Scientist: This site mixes exposed aromatic and other nonpolar side chains with loops rich in charged and polar groups. A binder has to cover the greasy parts without stripping water from polar atoms and leaving them unpaired. The target is a DUF1877 domain-containing protein from Fusobacterium, and the binder is a nanobody.

The target sequence is: MGMLAQYMAVDNKILNKMLEMDNEKIIDEIEELSEDEKCDICDIDKMWDGLHFLLTGKSAARVIKDSKLSEAVVGTAVFDTEDENEVFLAYIKADELPAIVNALENIEIKDMIKKYSMDDFKQSQIYPNIWKKEDEADIYDELTFCFEGMLDFYKKCCKKNMNIVISIY

The starting nanobody is: QVQLVESGGGLVRPGGSLRLSCAASGSIRSFLSIGWYRQAPGKQRELVARILIGNFPSYADSVKGRFTISRDNAKNAVYLQMNSLKPEDTAVYYCNANKYASADGEYWGQGTQVTVSS

This is the structural model for those sequences.
């Protein structure tokens, strides 16, 4: 229930194949690769918009020009298809990863948490609108876990010279 | 280049209703988000309602239960049904859309005035 974000490490052969597909076939490929356990995956569940807001001060629903932190969450390019718009599919090429990893490594997540309240998340209408004050500690724990997992995943992809395919659906 | 044109604003008494329309010059299927902001005189522009890709609407707390956002992909249009209008809803309403993950994909309409007054 709701839109879940998955980040998949793919080599150039797989990415080039996906660039020739429509969205439905790209999703089928992502699901098949995931079931085969051939590709490293980072799954941040429903927390993608919350993480984007924590890192940038804006929802992922807003385009932010030249933000490496925004790119870490929503990618640097989208798959350009005429398909149904029920899904978000994007990617990051391997040669773009060093700048993104550098930006992520410069984040002290504990300091970012202090900048925003649950009311700030609500006012910006951050997906999935779960930002209750009574849940604040659990929410920050989950966002911290997602950030640390994403940073580790991006560093691994950068070291292995892998591309990243992003799906939010 | 996507152009957004708002319509449907006007003068209405408290408790009344208005329906705003936002017509896009191109397909709205690939938008990351599309929705409505408003700006009252002397105030910051604020997010009223939007639809994320995947047809997930959201609303500011001040309008929940009174406003409904919807879209019609075939007509490339987004609507804001505004019911139970209050004087504090008086503002210029702007359509906003975001199409890309990368630079220069944010678009704004010129705005339409909504005035709620006795």
């Amino acid at each position: 229930m709701g839109m879940l974000a998955q980040y998949m490490a793919v080599d150039n052969k797989i990415l080039n194949k996906m660039l020739e597909m429509d969205n439905e076939k790209i999703i089928d490929e992502i699901e098949e690769l995931s079931e085969d356990e051939k590709c490293d995956i980072c799954d941040i569940d429903k927390m993608w918009d919350g993480l984007h807001f924590l890192l940038t001060g804006k929802s992922a629903a807003r385009v932010i020009k030249d933000s490496k932190l925004s790119e870490a969450v929503v990618g640097t390019a989208v798959f350009d298809t005429e398909d149904e718009n029920e899904v978000f599919l994007a990617y990051i090429k391997a040669d773009e990863l060093p700048a993104i990893v550098n930006a992520l490594e410069n984040i002290e997540i504990k300091d970012m948490i202090k900048k925003y309240s649950m009311d700030d998340f609500k006012q910006s209408q951050i997906y999935p609108n779960i930002w209750k004050k009574e849940d604040e500690a659990d929410i920050y724990d989950e966002l911290t876990f997602c950030f640390e997992g994403m940073l580790d995943f991006y560093k691994k992809c950068c070291k292995k010279n892998m591309n990243i395919v992003i799906s939010i659906y | 280049q996507v152009q957004l044109v708002e319509s449907g604003g006007g003068l209405v008494r408290p408790g009344g209703s208005l329906r705003l329309s936002c017509a896009a010059s191109g397909s709205i299927r690939s938008f990351l988000s599309i929705g409505w902001y408003r700006q009252a005189p002397g105030k910051q522009r604020e997010l009223v309602a939007r639809i994320l890709i995947g047809n997930f609407p959201s609303y500011a707390d001040s309008v929940k239960g009174r406003f409904t956002i919807s879209r019609d992909n075939a007509k490339n249009a987004v609507y804001l049904q505004m019911n139970s209008l209050k004087p504090e809803d008086t503002a210029v309403y702007y359509c906003n859309a975001n199409k890309y993950a990368s630079a220069d994909g944010e678009y704004w309409g010129q705005g339409t005035q909504v005035t709620v007054s006795s």

Colleague: All structures and outcomes here are computed predictions, untested by experiment. Numbering runs sequentially along each chain, not by an antibody scheme, and every mutation is in the binder. At the start, CDR1 lies against the target's Ala61 and Phe88, CDR2 reaches its Met3, Glu86, Gln125 and Tyr127, and CDR3 meets its loop from Ala61 to Val63.

Scientist: The first trial pairs Ser58Asn with Ala103Ile. Does this variant retain less predicted affinity than the starting design?

Colleague: Yes, it is predicted to retain less. Ser58 in CDR2 hydrogen-bonds to target Gln125, whereas asparagine only grazes it, and binder Tyr59 loses its backbone bond to the same glutamine. Position 103 in CDR3 just brushes target Lys65 either way. The lost bonds suggest Ser58Asn is responsible, though the pair cannot prove it.

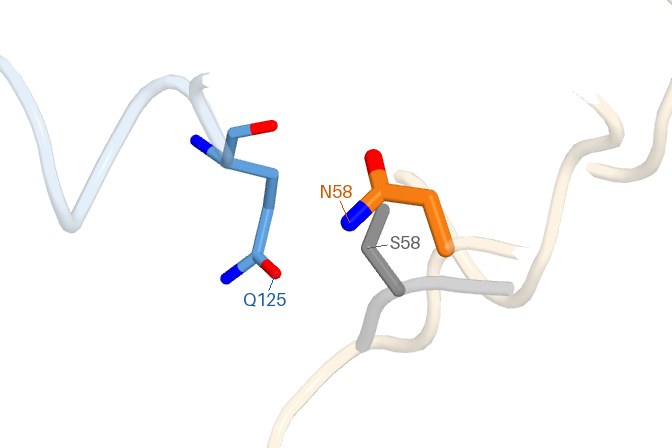
Ser58Asn beside target Gln125, with the old side chain gray, the new one orange and target residues blue. Each close-up shows one of several predicted models, with close polar atoms joined by dashes; some don't hold up in repeat predictions, and the text doesn't count them.

Scientist: Does binding get worse or better with Glu106Trp?

Colleague: Much worse, by prediction. Glu106 in CDR3 forms a salt bridge with target Arg62, and with tryptophan the nanobody cannot be placed reliably. Losing the charge pair, adding a bulky ring, or both could account for that.

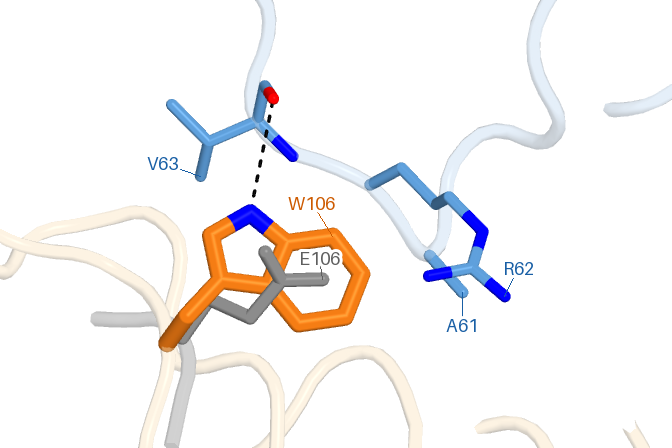
Glu106Trp with target Ala61, Arg62 and Val63.

Scientist: Relative to the current lead, still the starting design, is Leu32His with Asp104Tyr a tighter or a looser binder?

Colleague: Far looser, as modelled. Leu32 in CDR1 rests against target Ala61 and Phe88, while Asp104 in CDR3 hardly reaches target Lys65. The variant has no dependable binding geometry to inspect. Polar histidine may suit that nonpolar patch poorly, but either mutation could contribute.

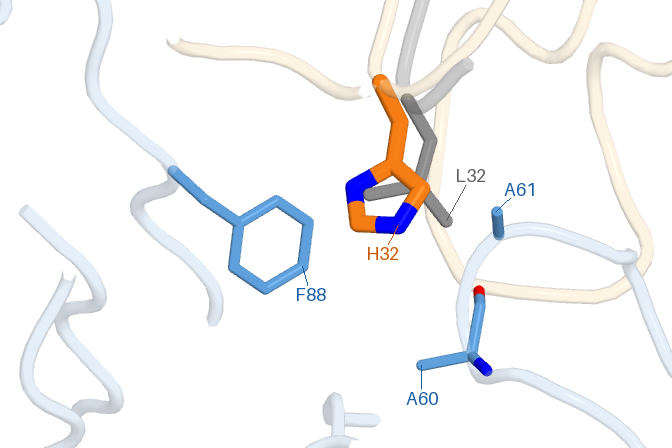
Leu32His with target Ala60, Ala61 and Phe88.

Scientist: Does Phe56Leu bind more tightly than the current lead does?

Colleague: No, it is expected to bind less tightly. Both side chains at this CDR2 position lie against target Met3 and Tyr127, so the contacts alone do not explain it. A flat ring may cover them better than a smaller, branched chain.

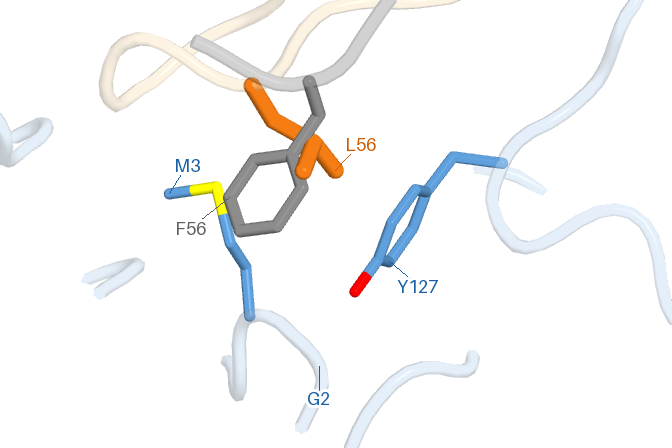
Phe56Leu with target Gly2, Met3 and Tyr127.

Scientist: Does Tyr100Gly retain less affinity than the current lead?

Colleague: No, it is predicted to hold more, and it becomes the current lead. Tyr100 in CDR3 only skims target Val63, and glycine lightly touches target Val78 and Phe88, but the nanobody settles into a different position. Binder Leu32 trades target Ala61 for Trp48 and Ala60, and binder Leu52 reaches target Met3, while binder Ser33 and Ser58 give up hydrogen bonds. Removing a large ring and freeing the backbone may let other residues fit better.

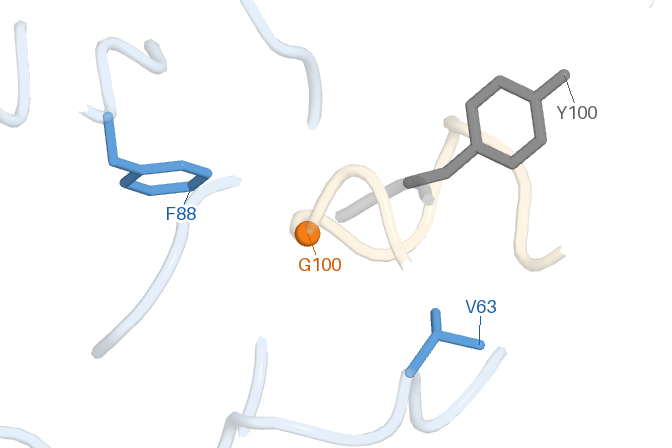
Tyr100Gly with target Val63 and Phe88.

Scientist: With Gly100 carried forward, does binding get worse or better on adding Ser58Asp and Ala103Val?

Colleague: Much worse, the prediction says. Position 58 stays at the fringe of target Gln125, while valine meets target Val63 and Lys65, where alanine had no lasting contact. Binder Arg50 gains a salt bridge to target Asp49 but loses its bond to the target's Ser124 backbone, and binder Asn98 comes off target Arg62. The new contacts apparently fail to repay what is disturbed.

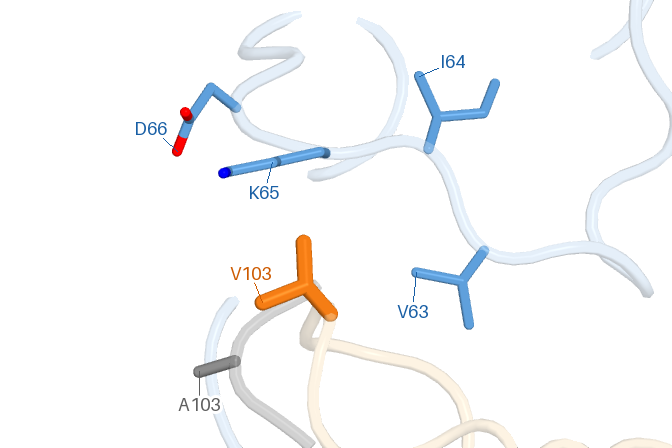
Ala103Val with target Val63, Ile64, Lys65 and Asp66, the old binder superimposed on the new pose.

Scientist: Is Ile53Leu a tighter or a looser binder than the current lead?

Colleague: Neither; predicted affinity is about the same, so Ile53 stays. Both isomers at this CDR2 position cover target Val87 and Phe88, with leucine exchanging target Glu86 for Met3. Binder Arg50 and Asn98 lose bonds to the target backbone at no evident net cost. Similar nonpolar bulk seems to suffice.

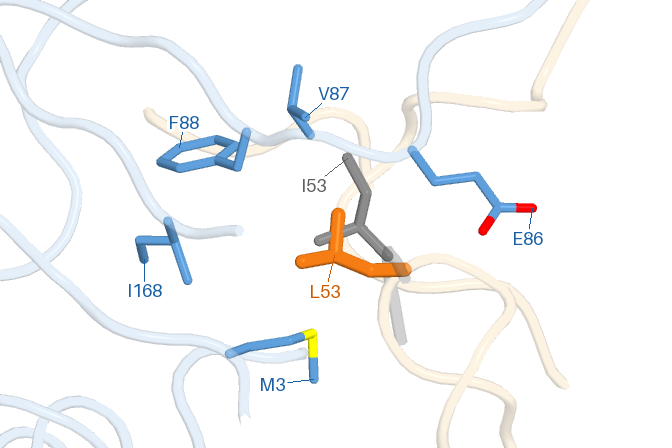
Ile53Leu with target Met3, Glu86, Val87, Phe88 and Ile168.

Scientist: Does Ser27Arg with Leu32Val bind more tightly than the current lead?

Colleague: No, far less tightly in the prediction, with no trustworthy pose. In CDR1, Ser27 has no stable contact, whereas Leu32 sits among target Trp48, Ala60 and Phe88. Valine may be too short to fill that space, although the added arginine cannot be ruled out.

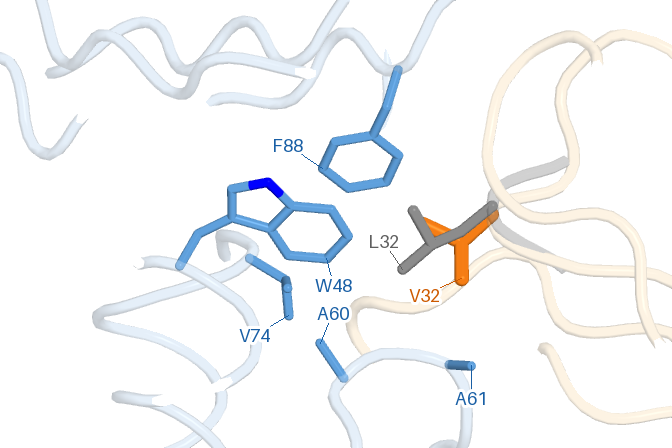
Leu32Val with target Trp48, Ala60, Ala61, Val74 and Phe88.

Scientist: Does Asn55Phe with Ser58Asp retain less affinity than the current lead?

Colleague: Yes, far less, as computed. Phenylalanine in CDR2 presses against target Glu86, which asparagine only brushed, and binder Ile53 loses that contact. Asp58 drifts off target Gln125, and binder Arg50 loses bonds to target Ser59 and Ser124. Both trials containing Ser58Asp fare badly, which casts suspicion on a negative charge there without isolating it.

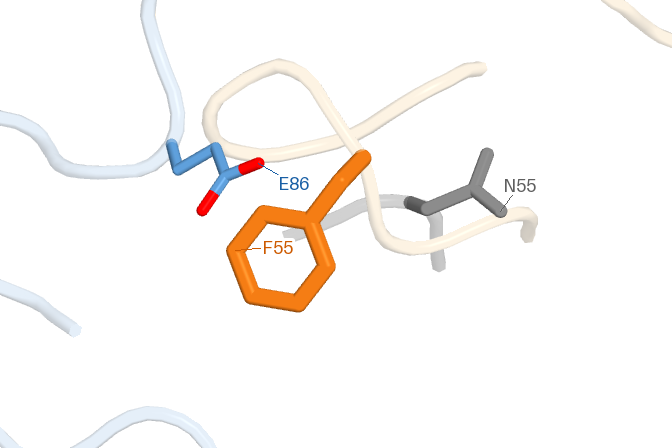
Asn55Phe with target Glu86.

Scientist: Does binding get worse or better with Phe56Tyr and Ala101Leu?

Colleague: Worse is the prediction. Tyrosine keeps the contact with target Tyr127 and adds Met3. Ala101 in CDR3 nestles against target Gly75, Thr76 and Ala77, where a loop enters a strand, but leucine lies instead on the target's helical Glu71 and Val74. It may be too large for the original spot, though tyrosine's hydroxyl could also carry a cost.

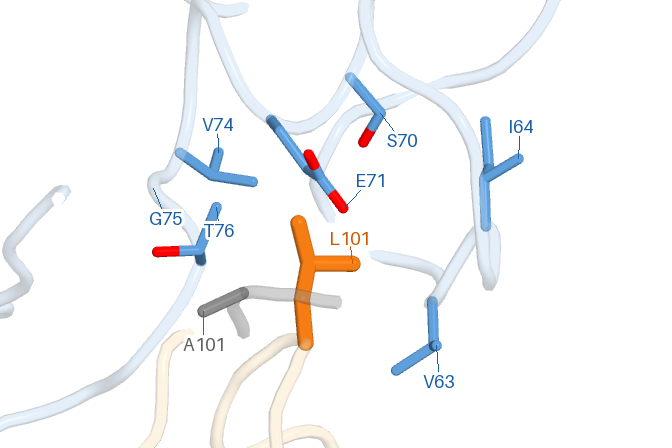
Ala101Leu with target Glu71, Val74, Gly75, Thr76 and their neighbours.

Scientist: Relative to the current lead, is Phe56Arg with Tyr59Phe tighter or looser?

Colleague: Much looser, as modelled, and its placement is uncertain. Arginine puts a flexible, charged chain where Phe56 lay against target Tyr127. Tyr59 in CDR2 bonds to target Gln125 through its backbone, which phenylalanine could also do, so Phe56Arg is the likelier cause, though unproven.

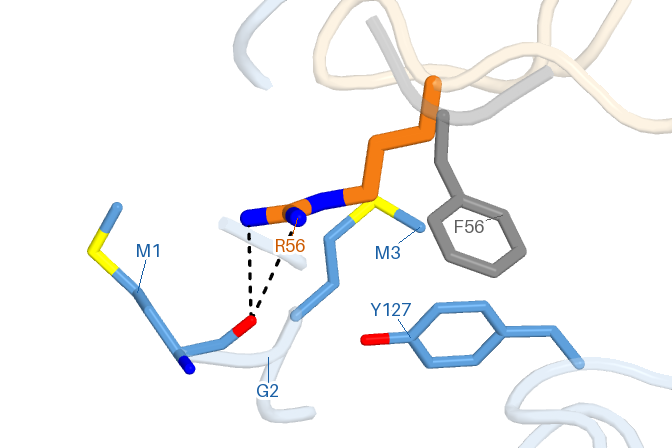
Phe56Arg with target Met1, Gly2, Met3 and Tyr127.

Scientist: Does Ser30Thr with Asn96Gly bind more tightly than the current lead?

Colleague: No, it is predicted to bind less tightly. Threonine in CDR1 keeps serine's glancing contacts, including target Asp83 and Asn85. Glycine in CDR3 loses asparagine's light touch on target Arg62, and binder Asn98 leaves that arginine too, although binder Lys99 gains target Asp80. Asn96 may help shape its loop, but this trial cannot separate the mutations.

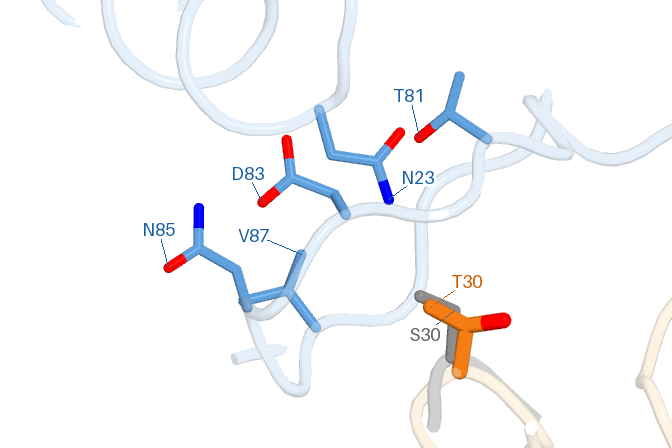
Ser30Thr with target Asn23, Thr81, Asp83, Asn85 and Val87.

Scientist: Does Ser33Arg with Ile53Val retain less affinity than the current lead?

Colleague: Yes, predicted affinity falls sharply, and no reliable arrangement emerges. Ser33 in CDR1 sits against target Ala61, where arginine may lack room. Valine shortens a side chain that spans target Glu86, Val87 and Phe88. Crowding, lost coverage or both could be responsible.

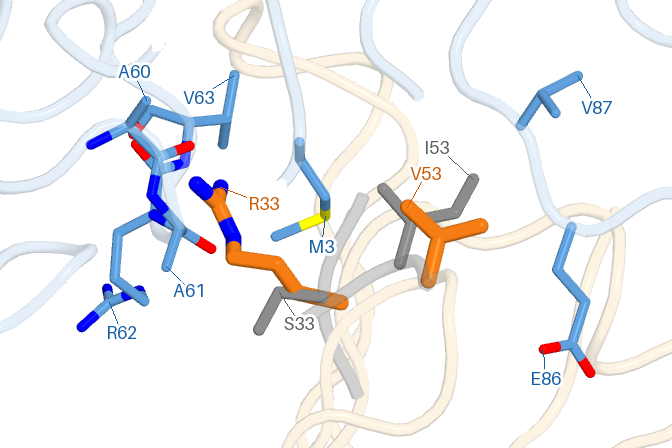
Ile53Val and Ser33Arg laid onto the earlier design's pose, with target residues including Ala61, Arg62, Glu86 and Val87.

Scientist: Does binding get worse or better with Gly54His?

Colleague: It is expected to get worse. Gly54 in CDR2 scarcely meets target Met3 and Glu86, while histidine leans on Glu86 and bonds to its backbone. Binder Ser33 and Ser58 regain hydrogen bonds, but binder Leu47, Arg50 and Ile53 lose contacts with target Gln125, Ser124 and Glu86, respectively. This mixed exchange gives no clear explanation; perhaps the loop prefers glycine's backbone freedom.

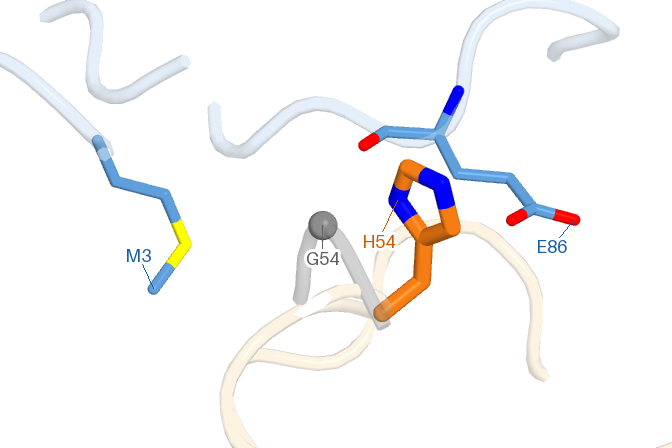
Gly54His with target Met3 and Glu86.

Scientist: Is Gly54Phe with Ala101Asn tighter or looser than the current lead?

Colleague: Looser, by prediction. Phenylalanine spreads over target Met3, Glu86 and Val87, and asparagine replaces alanine's close fit with hydrogen bonds to target Ser70 and the Gly75 backbone. Target Trp48 now meets binder Leu52 and Ile53 instead of Leu32. Enlarging these small residues may unsettle the packing around them.

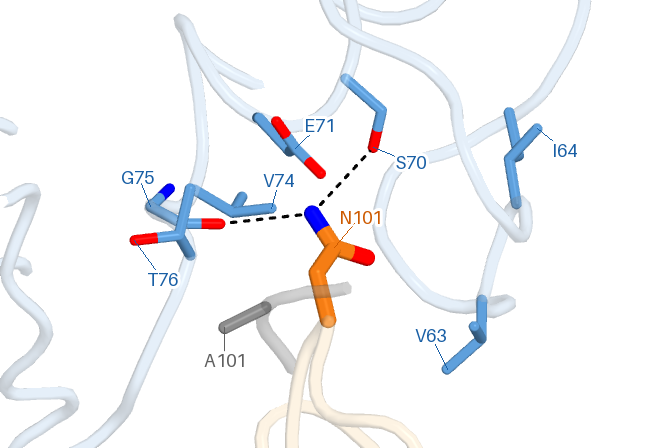
Ala101Asn with target Ser70, Glu71, Gly75, Thr76 and their neighbours.

Scientist: Does Arg29Ser with Leu52Trp bind more tightly than the current lead?

Colleague: Yes, it is predicted to bind far more tightly, and both mutations are carried forward. Leu52 in CDR2 contacts target Met3, Ala61 and Tyr127; tryptophan keeps these and extends to target Trp48, Asp49 and Ala60. Serine in CDR1 stays against target Glu84, as arginine did, and adds a bond to the target's Asp83 backbone. Binder Ser58 recovers its bond to target Gln125, while binder Arg50 loses one to target Ser59. The broad indole plausibly fills space that leucine left open, but the credit belongs to the pair.

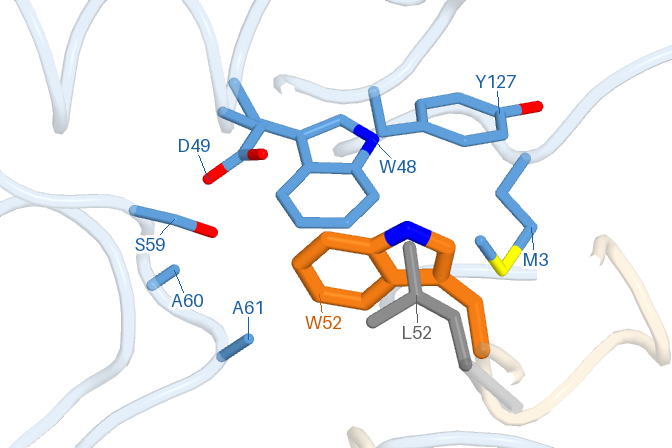
Leu52Trp with target Met3, Trp48, Asp49, Ser59, Ala60, Ala61 and Tyr127.

Scientist: Does Ser33Asp retain less affinity than this new lead?

Colleague: Yes, less, as computed, so Ser33 stays. Aspartate still rests on target Ala61, but binder Trp52 loses target Ala60, and binder Glu106 and Trp108 no longer sit snugly against target Arg62. As with arginine here, a larger, charged side chain may disturb the fit along this target loop.

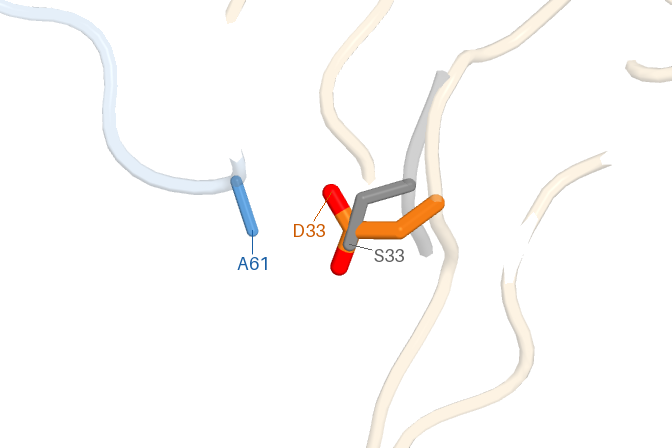
Ser33Asp with target Ala61.

Scientist: Which design is best overall?

Colleague: The one carrying Arg29Ser, Leu52Trp and Tyr100Gly. It is predicted to bind far better than the start, with a confidently modelled interface.

Its sequence is: QVQLVESGGGLVRPGGSLRLSCAASGSISSFLSIGWYRQAPGKQRELVARIWIGNFPSYADSVKGRFTISRDNAKNAVYLQMNSLKPEDTAVYYCNANKGASADGEYWGQGTQVTVSS

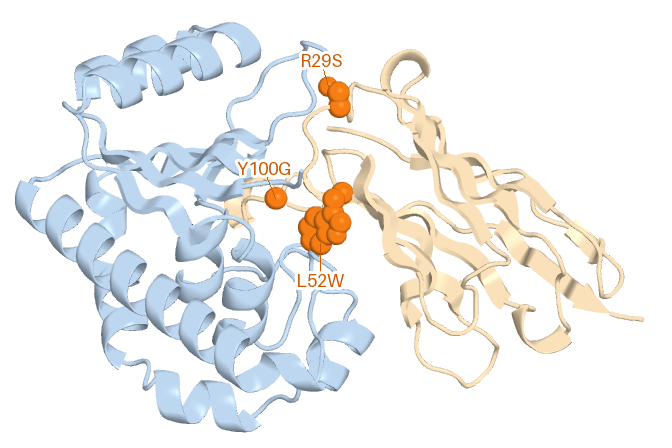
The whole final complex, with the target pale blue, the binder pale orange and side chains that differ from the start as orange spheres.

Scientist: What does this target want from a binder?

Colleague: The predictions favor a well-filled nonpolar centre. That means leucine at binder position 32 against target Trp48 and Phe88, tryptophan at 52 among target Met3, Trp48, Ala61 and Tyr127, isoleucine or leucine at 53, and phenylalanine at 56. Around it they favor matched polar groups: binder Glu106 with target Arg62, binder Ser58 and the Tyr59 backbone with target Gln125, and binder Arg50 and Asn98 with the target backbone. Binder Ser29 also bonds to that backbone, though its benefit cannot be separated from Trp52's.

They also favor small binder residues at Ser33, Gly54, Gly100 and Ala101. They disfavor trading the binder's Glu106 for tryptophan, losing the ring at 56, and adding charge at 33 or bulk at 54. On the weaker evidence of paired mutations, they also argue against replacing its Leu32, enlarging Ala101 or putting aspartate at 58. An added contact is worth judging by what its neighbours lose.